# Fitting a nanobody to a DUF4377 domain-containing protein

How does a binder grip a surface where greasy and polar groups lie side by side? This site on a DUF4377 domain-containing protein mixes isoleucines and tyrosines with glutamines, serines, charged side chains and accessible backbone. Covering nonpolar surface is generally favorable, but each polar group taken out of water needs a new partner.

The target sequence: MKTISNILLFAFFLFFASCKDSEGFLVQETNYIVASSKADCQGIGPQKCYLIKEKNTQDWQYLYSTIIGFKYEEGFEYEVLISEKEIENPPQDSSSIAYTLLKVISKIEKTSENLPN

The starting nanobody: QVQLVESGGGMVQPGGSLRLSCAASGFTFSYYNMAWVRRAPGKGPEWVSTILSGDGETYYADSVKGRFTISRDNAKNTLYLQMNSLKPEDTALYYCARGRNGITPSPFPPIDYWGQGTQVTVSS

The predicted pose of the binder on its target:
């Protein structure tokens, strides 16, 4: 079961005082599956992206960010616990998220299924 | 407020070198993938190079590979482009660009911020 705190930036000050981290206003912890291979993706130009998904979902998504503290090895599918901290909130951007590895729950040598082309 | 300010452009002869800088402010620079994009006269934007956040993996357009080097200094919030062996075809307005970070089902997220650009002119 996944638990995600639904805290809006301004609602964080009004509804919850749960964040102890001085680096950001909103902290969430999410379990992700990280695919056994990165995928070609188009950021500003061609690059590689991690493929991740929440546990028990079918659709891989592209992560355009590093995962701080994560030593990724091609050929392994991971389950990881990730800290997601919203930091700096420029007027027109909806979010800036720092992704930090908290724990590697599993690391299994396998080819991930249903990878996007 | 997000700001990206490029500098270091100028006039140079073919075969010469220039180093571009991009000063970033208003956001946590180290969390973002950064890129250089250029626009030659009468042409649309052309991607030059990208450097990823974290381990700093780099990518280059074929037209500049081996001649240009992208780098970043996260402590100084600065992106660099070292341009060597410059050719007349490298003449362009060079922009520093910030990629959108996060998770998306799309392999084609939009660029979210650009600088004003710095002019590089390569001619004899």

All structures and outcomes here are computed, not measured, and real binding may differ. Residues are numbered sequentially along each chain, not by an antibody scheme. Each round makes substitutions in the working design, the best binder so far, and is compared with it.

## Round 1: L52→Q

What does L52→Q in CDR2 do? Predicted binding is weaker. The leucine rests against target Q47, whereas the glutamine variant cannot be placed reliably. Nonpolar contact may matter here even though the partner is polar. L52 stays.

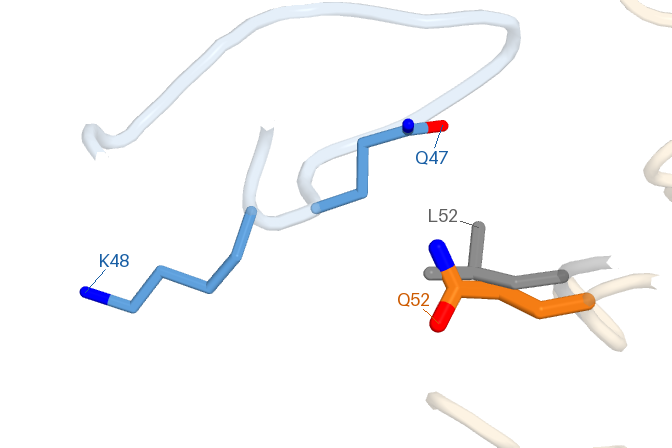
L52→Q, with the old side chain in gray, the new one in orange, and target Q47 and K48 in blue. In every panel, a dashed line is a polar contact in that particular model; the text counts only contacts that most of the models share.

## Round 2: R100→H

How does R100→H in CDR3 fare? It is predicted to be neutral. Arginine only grazes target Y64, while histidine lies against it. Binder N33 and S106 gain hydrogen bonds to that tyrosine residue, but binder T28 loses its bonds to target E88. These changes may cancel, and the working design keeps R100.

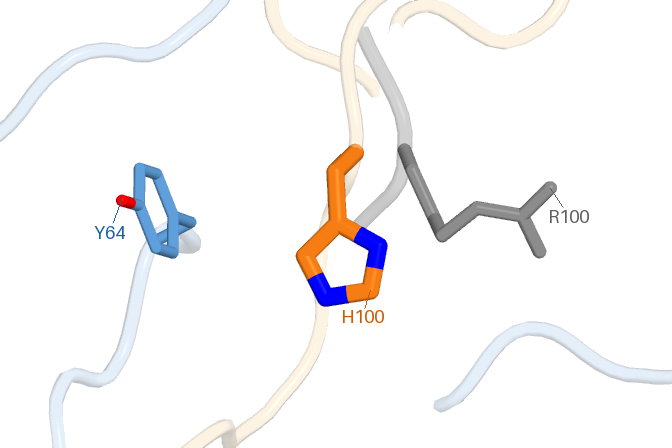
R100→H beside target Y64.

## Round 3: L52→K

What if L52→K puts a positive charge in CDR2? The variant scores below the working design and is dropped. Leucine's contact with target Q47 gives way to an uncertain pose. Lysine and glutamine both have polar tips, which suggests that this position prefers a hydrophobic side chain.

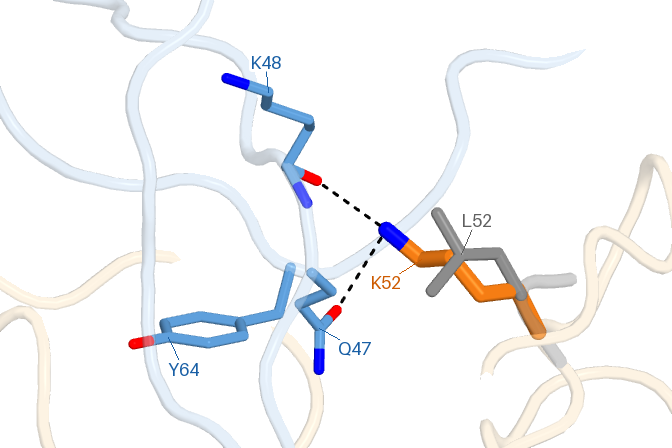
L52→K with target Q47, K48 and Y64.

## Round 4: Y59→L

What follows from Y59→L in CDR2? It is expected to reduce affinity, so Y59 stays. The tyrosine lies against target Q47 and hydrogen-bonds to the backbone of target K48. Leucine's side chain cannot make that bond, a plausible cost, although the variant has no dependable pose to confirm it.

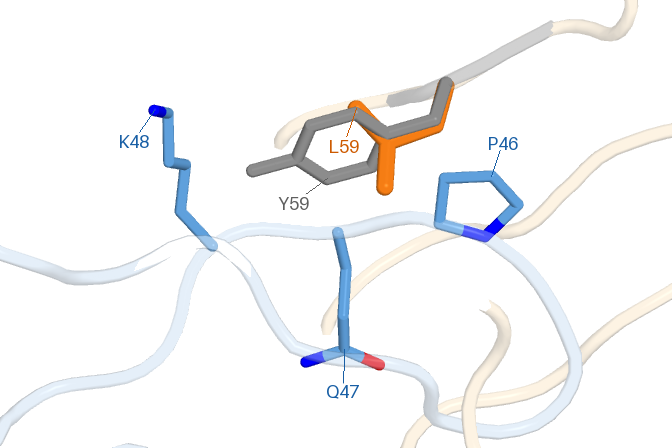
The Y59→L variant laid onto the earlier design's pose, with target P46, Q47 and K48.

## Round 5: T28→H and L52→Q

How does T28→H in CDR1 combine with L52→Q in CDR2? The pair is predicted to be deleterious and is set aside. Binder T28 touches target I87 and hydrogen-bonds to E88, and binder L52 meets target Q47. The variant's contacts are unresolved. Since L52→Q is unfavorable alone, histidine's own effect is unknown.

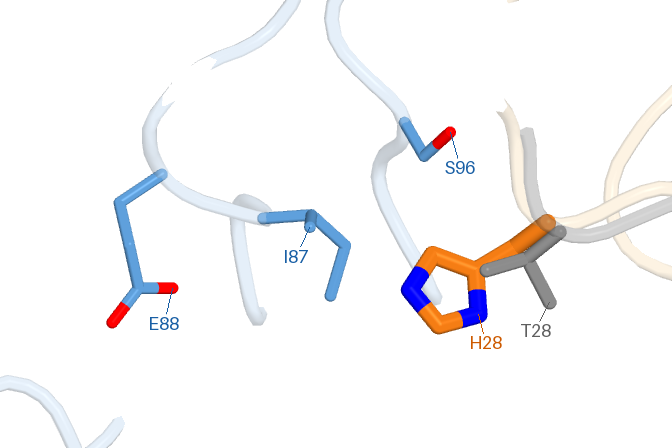
T28→H near target I87, E88 and S96.

## Round 6: S53→P

What is the effect of S53→P in CDR2? Weaker binding is predicted, and proline is not adopted. The serine just brushes target S65 and T66, and the variant's placement is uncertain. Proline removes a hydrogen-bonding side chain and restricts the backbone, either of which could suit this polar patch poorly.

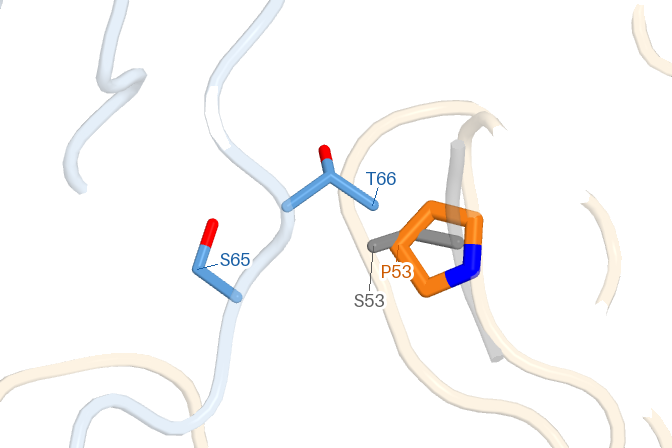
S53→P beside target S65 and T66.

## Round 7: G99→L and S106→G

What happens when CDR3 takes both G99→L and S106→G? Together they score below the working design, and neither is kept. Binder G99 only skims target I44, as binder S106 does target Y62 and Y64. No reliable pose emerges afterward. Leucine might crowd the interface or glycine loosen the loop, but the contacts do not settle it.

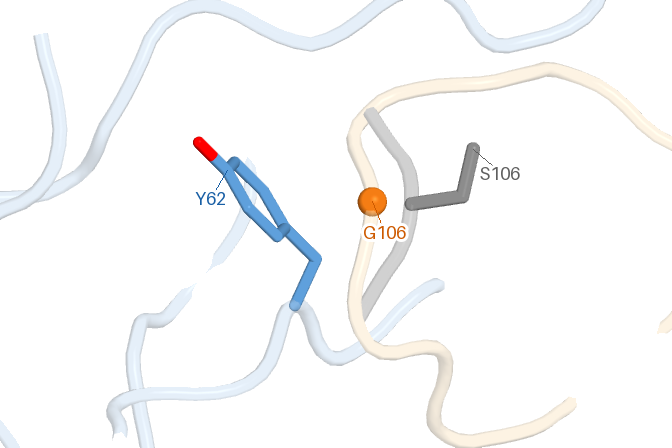
S106→G near target Y62.

## Round 8: Y59→T

How does the binder respond to Y59→T in CDR2? Its predicted binding weakens, so tyrosine remains. Threonine retains a hydroxyl, but is probably too short to lie along target Q47 and reach the K48 backbone as tyrosine does. The modelled complex is too uncertain to check this.

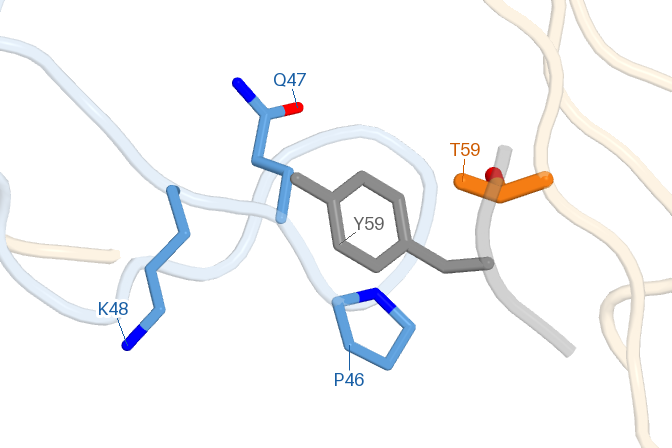
Y59→T with target P46, Q47 and K48.

## Round 9: Y59→H and D112→N

What comes of pairing Y59→H in CDR2 with D112→N in CDR3? Reduced affinity is expected, and both are discarded. Binder D112 has no consistent target contact, and the variant cannot be positioned with confidence. Histidine may lack tyrosine's reach toward the target K48 backbone, but the two substitutions' effects cannot be separated.

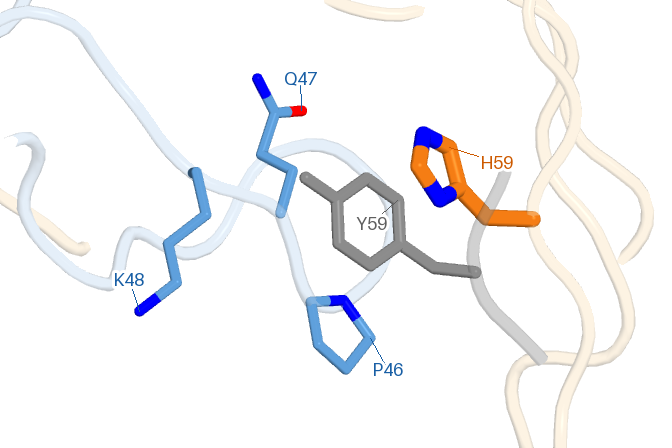
Y59→H beside target P46, Q47 and K48.

## Round 10: S53→D

What does a negative charge from S53→D bring to CDR2? Predicted binding is stronger. Where serine hardly reaches target S65 and T66, aspartate sits against both and hydrogen-bonds to the backbone and side chain of T66. Binder N33 also gains a bond to the target Y64 backbone, while binder T28 loses its bonds to target E88.

A carboxylate can accept hydrogen bonds from both a backbone amide and a hydroxyl, which likely explains why aspartate suits this loop and proline does not. D53 joins the working design.

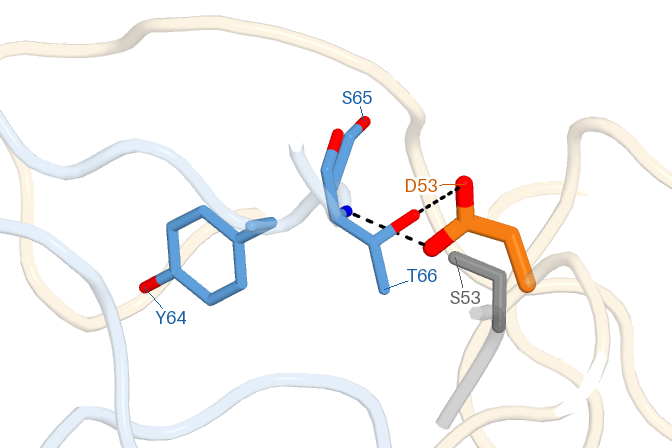
S53→D with target Y64, S65 and T66.

## Round 11: Y59→L

With binder D53 in place, how does Y59→L fare? It scores far below the working design and is rejected. Tyrosine now lies against both target Q47 and K48 and keeps its bond to the K48 backbone, while the leucine variant has no trustworthy pose. The aspartate's new bonds apparently cannot replace those contacts.

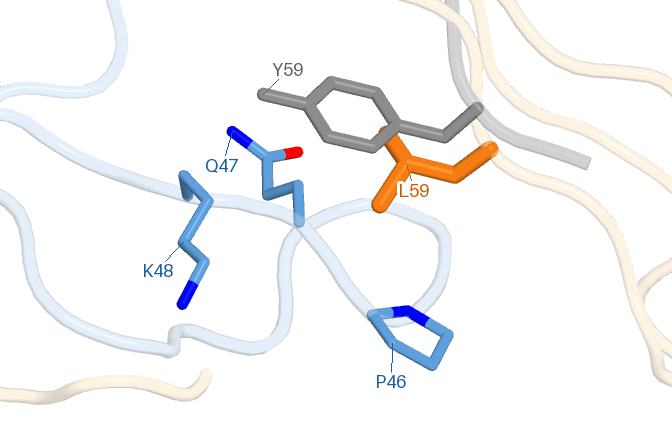
Y59→L near target P46, Q47 and K48.

## Round 12: T104→P

What does T104→P do in CDR3? It is predicted to be beneficial. Both residues rest on target Y64, but proline loses threonine's backbone hydrogen bond with target Y62. Binder R98 also loses its salt bridge to target D93, and binder I103 and P109 lose contact with target Y32 and Y64, respectively.

These losses do not explain the gain. Proline may hold the loop near its bound shape, lowering the cost of ordering it. P104 is carried forward.

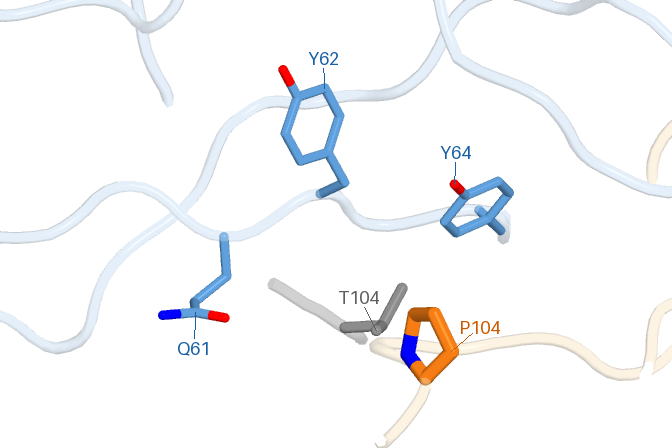
T104→P with target Q61, Y62 and Y64.

## Round 13: Y59→Q

Where does Y59→Q in CDR2 leave the design? Predicted binding is much weaker, and Y59 is retained. Tyrosine's contacts with target Q47 and K48 give way to an unresolved interface. Glutamine can hydrogen-bond, but presumably lacks the combination of flat surface and rigid reach that tyrosine provides.

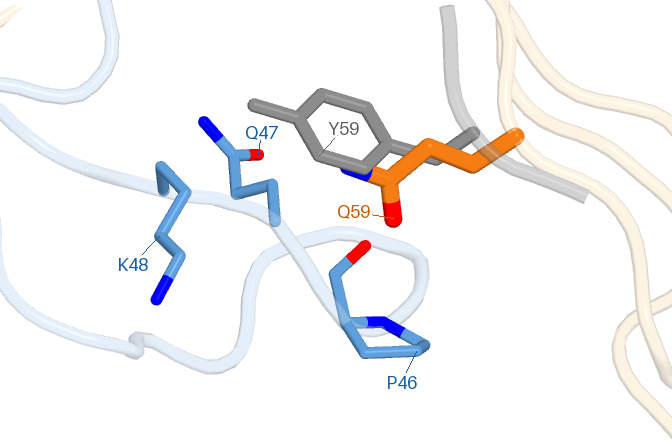
Y59→Q beside target P46, Q47 and K48.

## Round 14: E57→D

Does shortening a CDR2 side chain through E57→D matter? Expected affinity is essentially unchanged. Glutamate forms a salt bridge with target K38, which aspartate scarcely reaches. The bridge seems to contribute little, as is common for charge pairs exposed to water. The working design keeps E57.

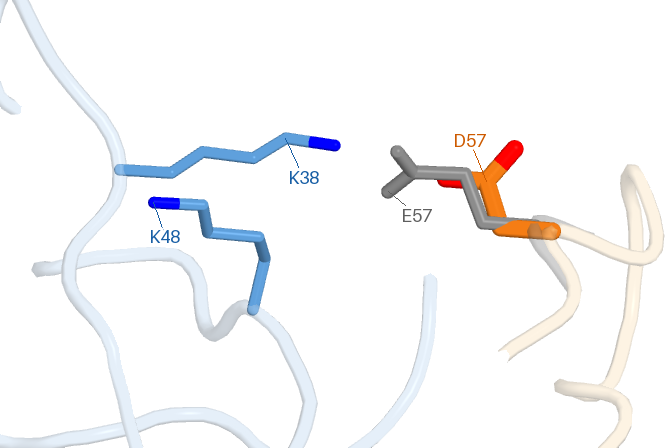
E57→D with target K38 and K48.

## Round 15: Y31→L and R100→G

What results from Y31→L in CDR1 together with R100→G in CDR3? The pair is expected to enhance affinity greatly. Tyrosine touches target I68, I87 and A98, whereas leucine keeps only A98. Arginine grazes target Q92 and S94, and glycine grazes Y64 instead.

The gains appear elsewhere: binder V2 meets target D93, binder R98 regains its salt bridge to that aspartate, and binder L52 settles against target Q47 again. Smaller side chains may let the nanobody seat better, though neither substitution can be credited alone. Both enter the working design.

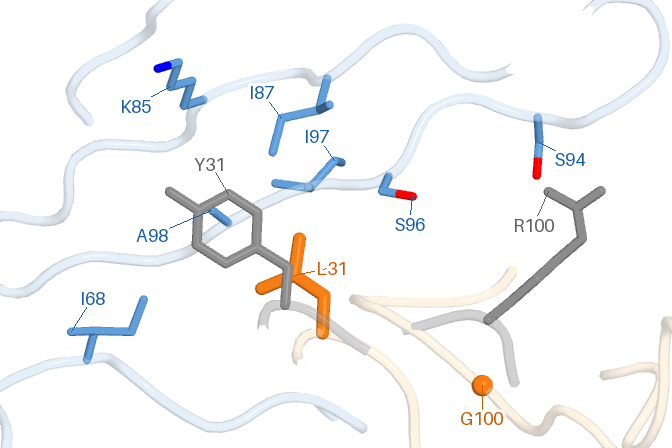
Y31→L and R100→G with target residues including I68, I87, S94 and A98.

## Round 16: I103→Y

How does I103→Y in CDR3 affect the design? It is predicted to be strongly deleterious. Isoleucine nestles among target I52, Q61 and L63, while tyrosine lies against target I97 in a shifted pose. Binder V2, L52 and N101 lose contacts with target D93, Q47 and S65, respectively, and new contacts from binder L31 and P109 do not compensate. The ring is probably too bulky for isoleucine's niche, and I103 stays.

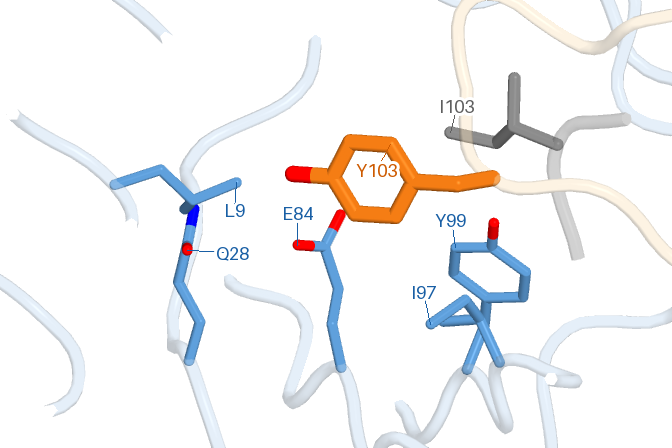
I103→Y, with the old binder laid onto the new pose and target residues including I97 and Y99.

## What this target wants from a binder

The best design overall carries Y31→L, S53→D, R100→G and T104→P. Its predicted binding is far stronger than that of the starting nanobody, and its interface is modelled with confidence.

Its sequence: QVQLVESGGGMVQPGGSLRLSCAASGFTFSLYNMAWVRRAPGKGPEWVSTILDGDGETYYADSVKGRFTISRDNAKNTLYLQMNSLKPEDTALYYCARGGNGIPPSPFPPIDYWGQGTQVTVSS

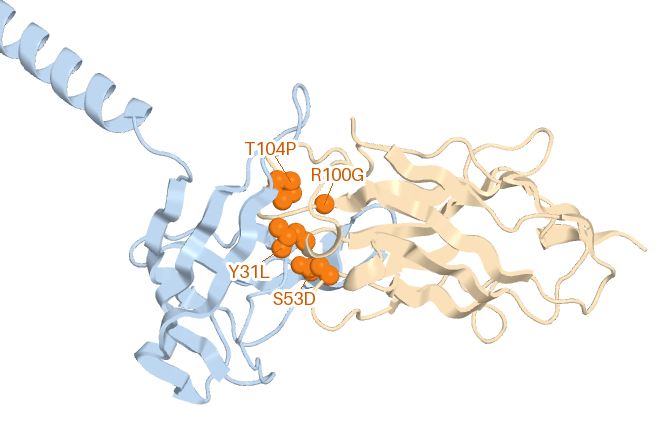
The final complex, with the target in pale blue, the binder in pale orange, and side chains that differ from the start as orange spheres.

In CDR2, the predictions favor hydrophobic L52 against target Q47, the carboxylate of D53 at target S65 and T66, and the ring and hydroxyl of Y59 at target Q47 and K48. In CDR3, they favor aliphatic I103 against target I52 and L63, followed by rigid P104 on target Y64. The smaller binder residues L31 and G100 are favored as a pair.

Other modelled contacts remain untested by substitution. Binder A35, W47 and I111 surround target I44 with nonpolar surface, and binder R98 pairs with target D93. Binder Y32, N33, N101 and G102 supply hydrogen bonds, several of them to the target backbone.

The predictions argue against glutamine or lysine at binder position 52, proline at 53, replacing tyrosine at 59, and a bulky ring at 103. They also caution against preserving every interaction, since a salt bridge can go with little effect and a design that loses a hydrogen bond can still score higher.